Biochemist: The target is an oxidoreductase from Erwinia, with this sequence: MTKLIFILLIALPSWVLANNDSFTLINNNQTFQVTTADLESFPSHDIKTSTNFTPACNFSGALVSDFVRKYNIDTNSKFKIFALDDYSYTVPVNELIKYHALLAYKKDNKYMEIASLGPFATIFPKDDVPELQNLDIDAKTVWMIKSIEVEK

The starting minibinder is: MTIVEQVAAELRRRLSAEGLEVLAFQIIDNMLPDGTPDPDVDEYGARALVVDRAGRYETRRLLIRKPQ

Structural biologist: The structures and binding outcomes here all come from prediction, not measurement.

Biochemist: Binder T59, on strand 3, hydrogen-bonds to target D85 and rests against M144. If the T59R mutant were built, would it beat the starting design?

Structural biologist: Probably not; it is predicted to fall far short, with no reliable placement on the target. Arginine might seem a natural partner for aspartate, but it may be too long for this spot. The starting design remains the incumbent.

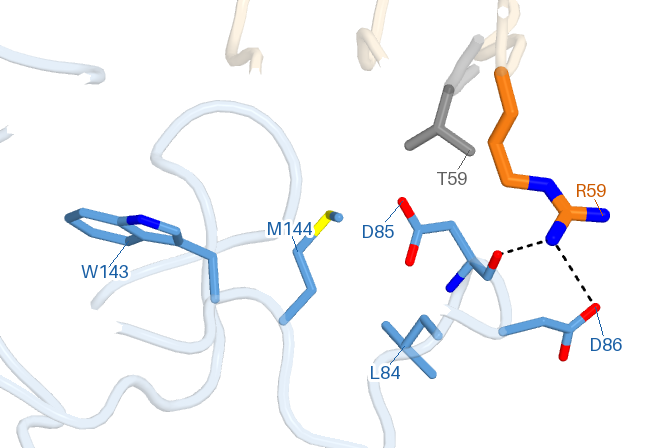
T59R near target D85, W143 and M144, with the old side chain gray, the new one orange and target residues blue. Only one of the repeated predictions is pictured each time, with dashes for its possible hydrogen bonds; the description keeps to bonds found in a majority of the models.

Biochemist: Binder M31, in a loop, touches target L135. Is M31F predicted to improve on the incumbent?

Structural biologist: Yes, it is an improvement and is carried forward. The ring reaches target Y89, D136 and A139 as well as L135, though binder P37 loses target L135 and binder T59 loses target M144. A broad, rigid side chain probably fills this patch better than flexible methionine.

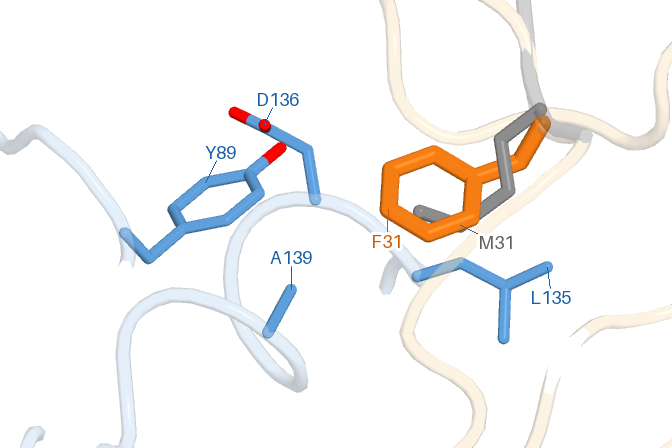
M31F with target Y89, L135, D136 and A139.

Biochemist: In this incumbent, V22 on strand 1 has no steady target contact. Does V22I give better affinity?

Structural biologist: No, predicted affinity is about equal. Isoleucine reaches target F53, but that apparently adds little here, so valine stays.

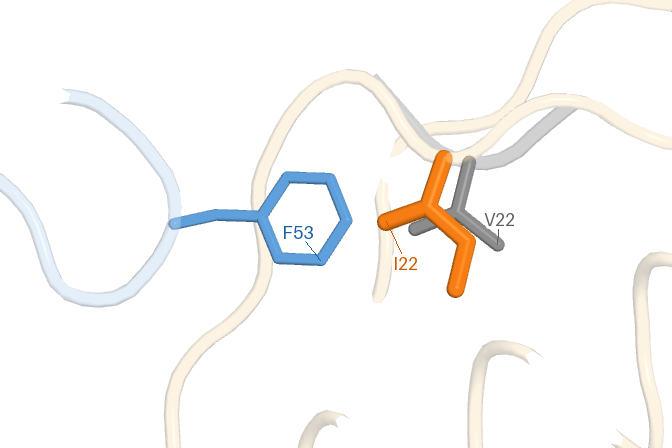
V22I beside target F53.

Biochemist: Take L23E with R47Y. Binder L23, on strand 1, grazes target F53 and A115. Binder R47, on strand 2, forms a salt bridge with target D85, lies against Y87 and W143, and hydrogen-bonds to the W143 backbone. Is this mutant less sticky?

Structural biologist: Yes, it is predicted to be far less sticky, with no dependable bound arrangement, and neither mutation is kept. Tyrosine cannot form the salt bridge, and glutamate brings charge near nonpolar residues. Either could be responsible.

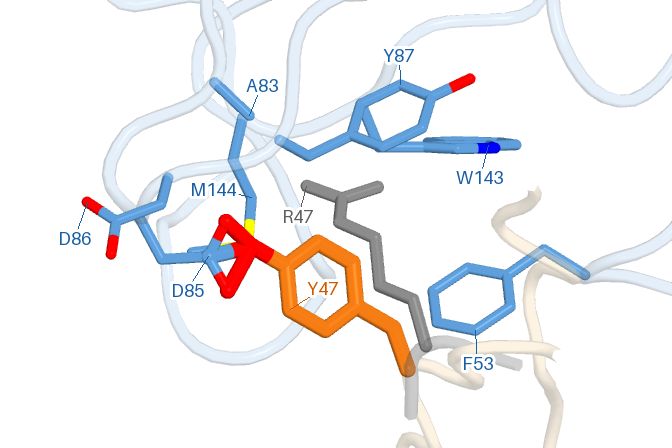
R47Y with target D85, Y87 and W143.

Biochemist: Binder K66 sits in a loop without a consistent target partner. Would a K66R mutant beat the incumbent?

Structural biologist: Probably not; they are predicted to be even, and lysine stays. Arginine keeps the charge and likewise finds no partner. Binder Q26 loses its hydrogen bond to target W143 without evident cost.

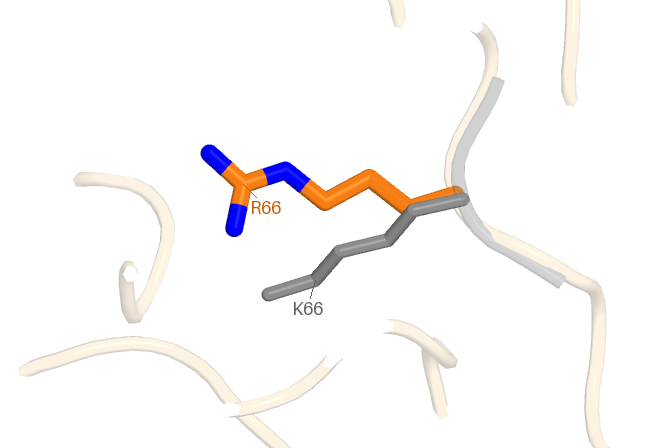
K66R, with no target residue near enough to draw.

Biochemist: Neither A8, on the binder's first helix, nor G45, on its second strand, steadily contacts the target. Are A8Y and G45P together a predicted improvement?

Structural biologist: Yes, and both join the incumbent. Y8 meets target F53, while P45 makes no lasting contact. Binder P37 regains target L135, and binder R47 loses its bond to the backbone of target W143. Aromatic packing may help, or proline may stiffen the binder, but their contributions cannot be separated.

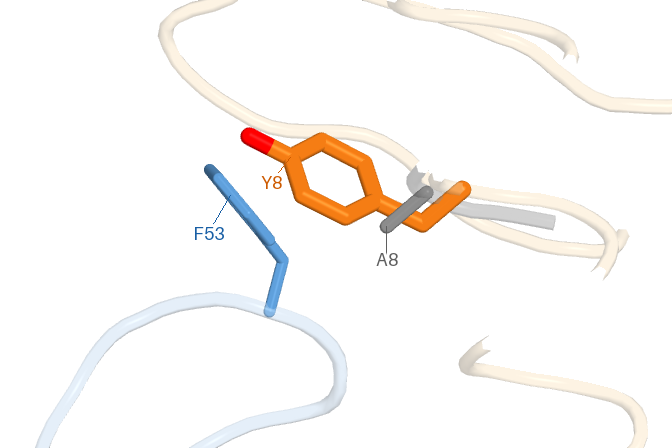
A8Y beside target F53.

Biochemist: Binder F31 touches target Y89, L135, D136 and A139, while binder L49, on strand 2, touches target I114, W143 and M144. Does F31I with L49F give better affinity?

Structural biologist: No, predicted affinity is far poorer, and the pair is dropped. I31 retains only target L135, and F49 trades target W143 for L117. Binder V4 gains target L135, but binder A24 loses target L117, and binder Q26 loses its packing against target W143 and its bond to the T141 backbone. Removing one ring may leave a gap, and adding the other may crowd its neighbors.

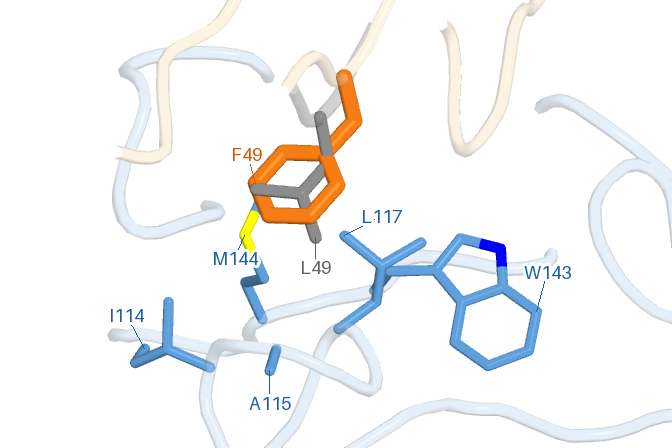
L49F with target I114, L117, W143 and M144.

Biochemist: Binder R47 still pairs with target D85 and lies against Y87 and W143. Does R47L alone make the binder less sticky?

Structural biologist: Yes, far less sticky in the prediction, and no convincing complex emerges. Arginine stays. Leucine, like tyrosine, lacks the positive charge, which suggests this site needs a partner for target D85 as well as packing against the rings.

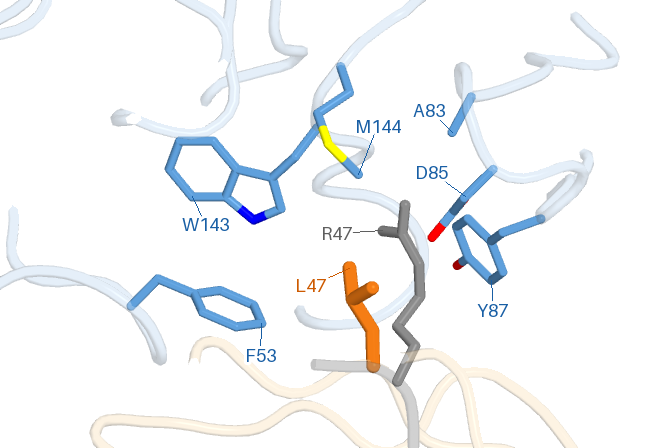
R47L with target D85, Y87 and W143.

Biochemist: Binder loop residue I28 leans on target Y87. If built, would I28V outdo the incumbent?

Structural biologist: Probably not; the two are expected to be even, so isoleucine stays. Valine still reaches Y87, suggesting the extra carbon is dispensable. Binder F25 gains contact with target N52, and binder T59 and R61 gain hydrogen bonds to target D85 and the D86 backbone, respectively, with no net benefit.

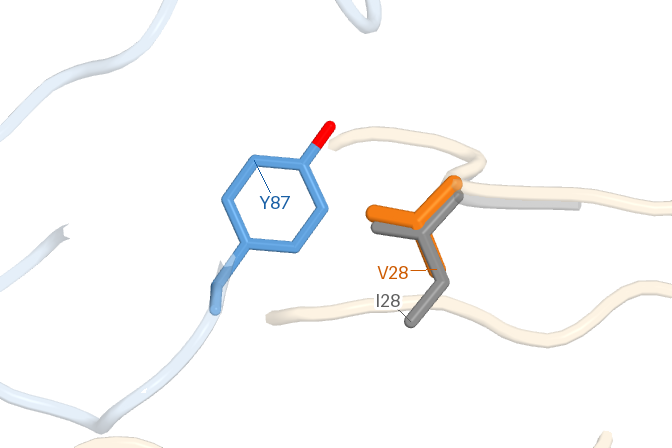
I28V beside target Y87.

Biochemist: Binder P33, in the same loop, only brushes target D136. Is P33V predicted to be an improvement?

Structural biologist: No, it is a large step backward and is discarded. Valine makes no steady contact, binder F31 loses target D136, and binder R47 and L49 both lose their packing against target W143. Proline probably holds the loop in a shape that seats other residues.

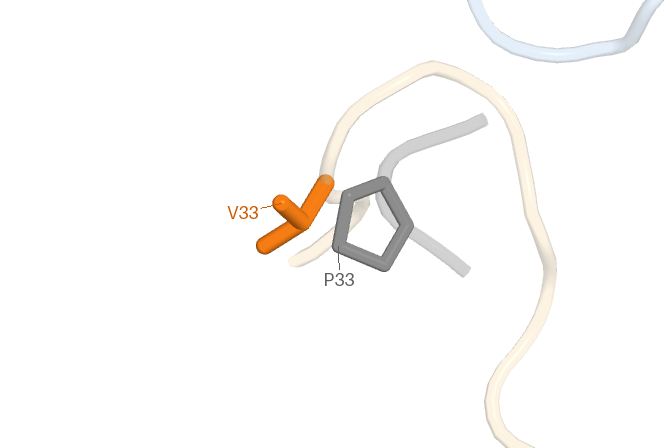
P33V, with no target residue close enough to show.

Biochemist: Now consider F31V with R61Y. Binder F31 covers the patch around target Y89 and L135, and binder R61, on strand 3, rests on target Y87. Does the pair give better affinity?

Structural biologist: No, computed affinity is far poorer, so the incumbent stands. V31 touches only target L135. Y61 gives up target Y87 and hydrogen-bonds to the side chain and backbone of D85, which binder T59 also bonds to. Lost packing may outweigh those bonds, though this mutant alone cannot assign the blame.

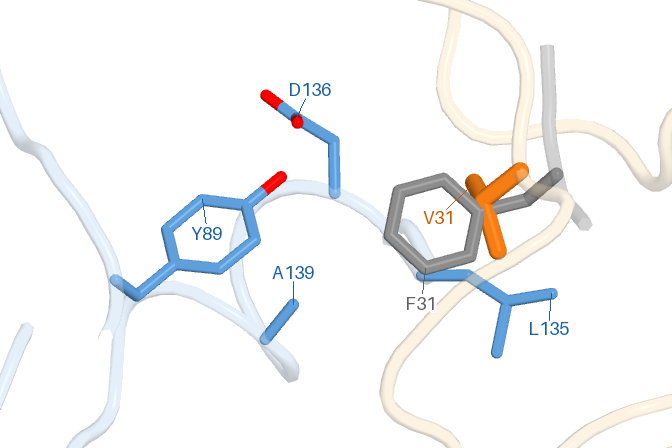
F31V with target Y89, L135, D136 and A139.

Biochemist: What about F31V alone, taking the ring off that same patch while leaving binder R61? Is it less sticky?

Structural biologist: Yes, it is modelled as far less sticky, with no trustworthy docking position, and is set aside. So F31V is enough for a large loss without R61Y, probably because valine is too short to span the patch.

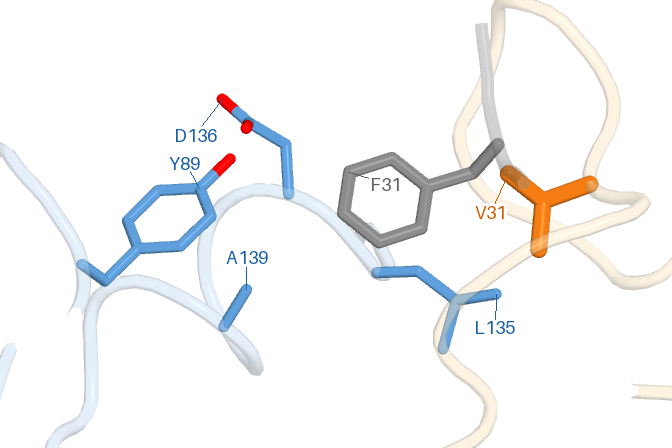
F31V near target Y89, L135, D136 and A139.

Biochemist: Binder A24, on strand 1, touches target L117. Would an A24F mutant beat the incumbent?

Structural biologist: Probably not; it is predicted to fall short, and alanine stays. Phenylalanine keeps L117 and reaches target W143, but binder Q26, R47 and L49 all stop packing against that tryptophan. The ring seems to win its contact by displacing its neighbors.

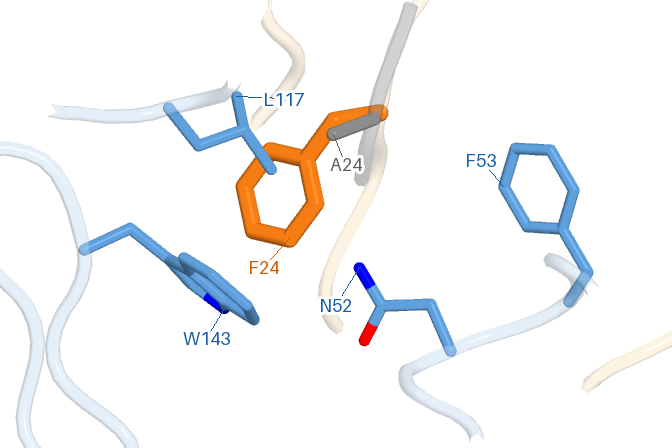
A24F with target N52, F53, L117 and W143.

Biochemist: Back to binder F31, against target Y89, L135, D136 and A139. Is F31E a predicted improvement?

Structural biologist: No, it is a long step backward, and the binder cannot be placed with confidence. Glutamate would put negative charge beside target D136 and against largely nonpolar surface, both probably unfavorable. Phenylalanine stays.

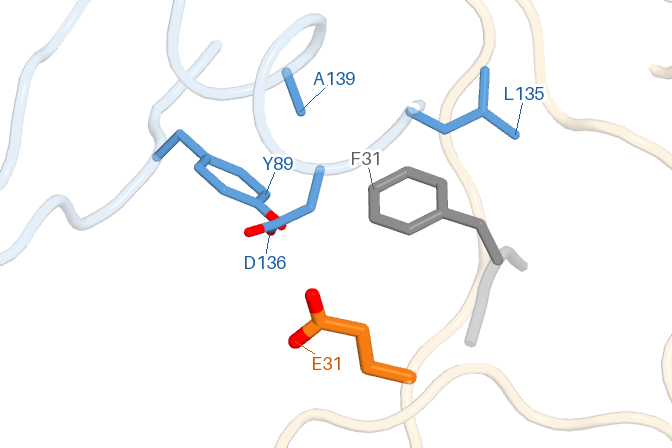
F31E laid onto the earlier design's pose, with target Y89, L135, D136 and A139.

Biochemist: Binder V22 still lacks a steady target contact, but the incumbent now carries A8Y and G45P. Does V22I give better affinity in this setting?

Structural biologist: Yes, predicted affinity is better, and this mutant becomes the incumbent. I22 only skims target F53, but binder V4 and F25 gain contact with target N52, and binder R47 recovers its bond to the backbone of target W143. Isoleucine's own contact hardly explains the gain. Since it was neutral earlier, its effect may depend on the intervening mutations.

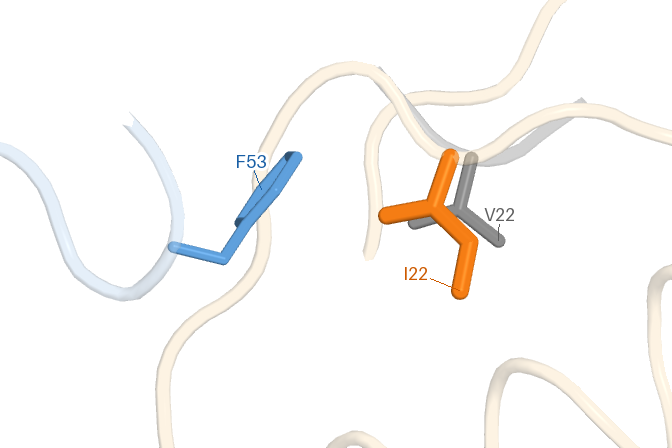
V22I next to target F53.

Biochemist: Binder A24 rests against target L117, while binder A54, in a loop, has no regular partner. Does A24G with A54D make the binder less sticky?

Structural biologist: No, it is predicted to be about equally sticky, and the incumbent stays. G24 lightly brushes target F53, L117 and W143, and D54 finds no steady contact. Binder Q26 gains target Y87 but loses its bond to W143. Binder L49 gains target L117, while binder Y8 and I27 lose target F53 and L135, respectively. These shifts may roughly cancel.

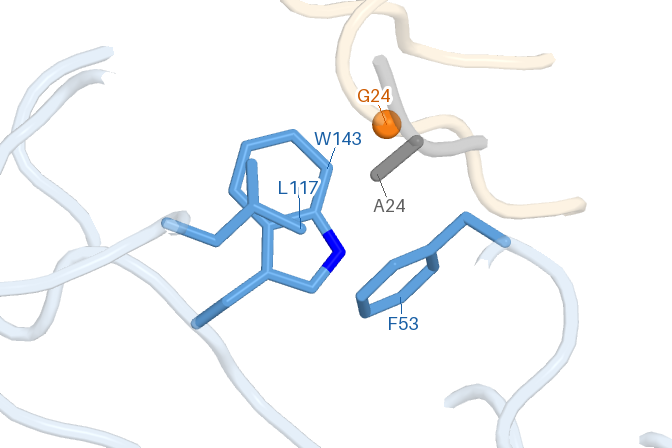
A24G with target F53, L117 and W143.

Biochemist: Which design is best overall?

Structural biologist: The one carrying A8Y, V22I, M31F and G45P. It is predicted to bind far better than the start, with a confidently modelled interface. Its sequence is: MTIVEQVYAELRRRLSAEGLEILAFQIIDNFLPDGTPDPDVDEYPARALVVDRAGRYETRRLLIRKPQ

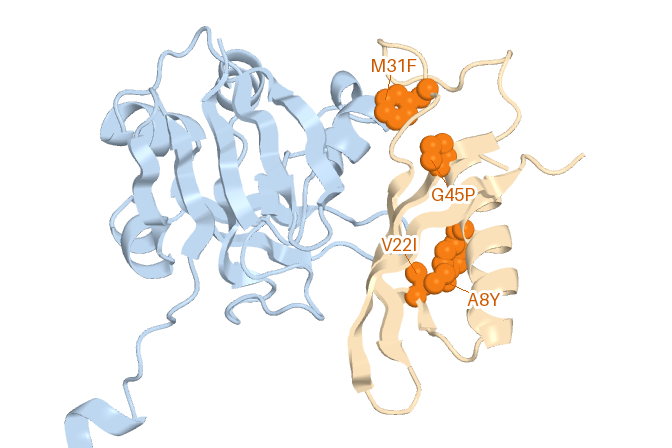
The whole final complex, with the target pale blue, the binder pale orange and side chains that differ from the start as orange spheres.

Biochemist: What does this target want from a binder?

Structural biologist: The predictions favor phenylalanine at binder position 31, spanning target Y89, L135, D136 and A139, and arginine at binder position 47, pairing with target D85 while lying against Y87 and W143. On the binder they also favor proline at 33, threonine over arginine at 59 and a small residue at 24. Tyrosine at 8, facing target F53, is favored together with proline at 45, as is isoleucine at 22 once those are present. Either isoleucine or valine serves at 28.

The best design also retains hydrogen bonds from binder Q26 to target W143 and the backbones of D138 and T141, a backbone bond from binder G35 to target L135, and packing of binder L49 and Y57 around target I114, although no mutant tests those positions alone.

The predictions argue against short branched or acidic side chains at binder position 31, uncharged replacements at 47, losing the proline at 33, and added bulk that displaces the residues gathered around target W143.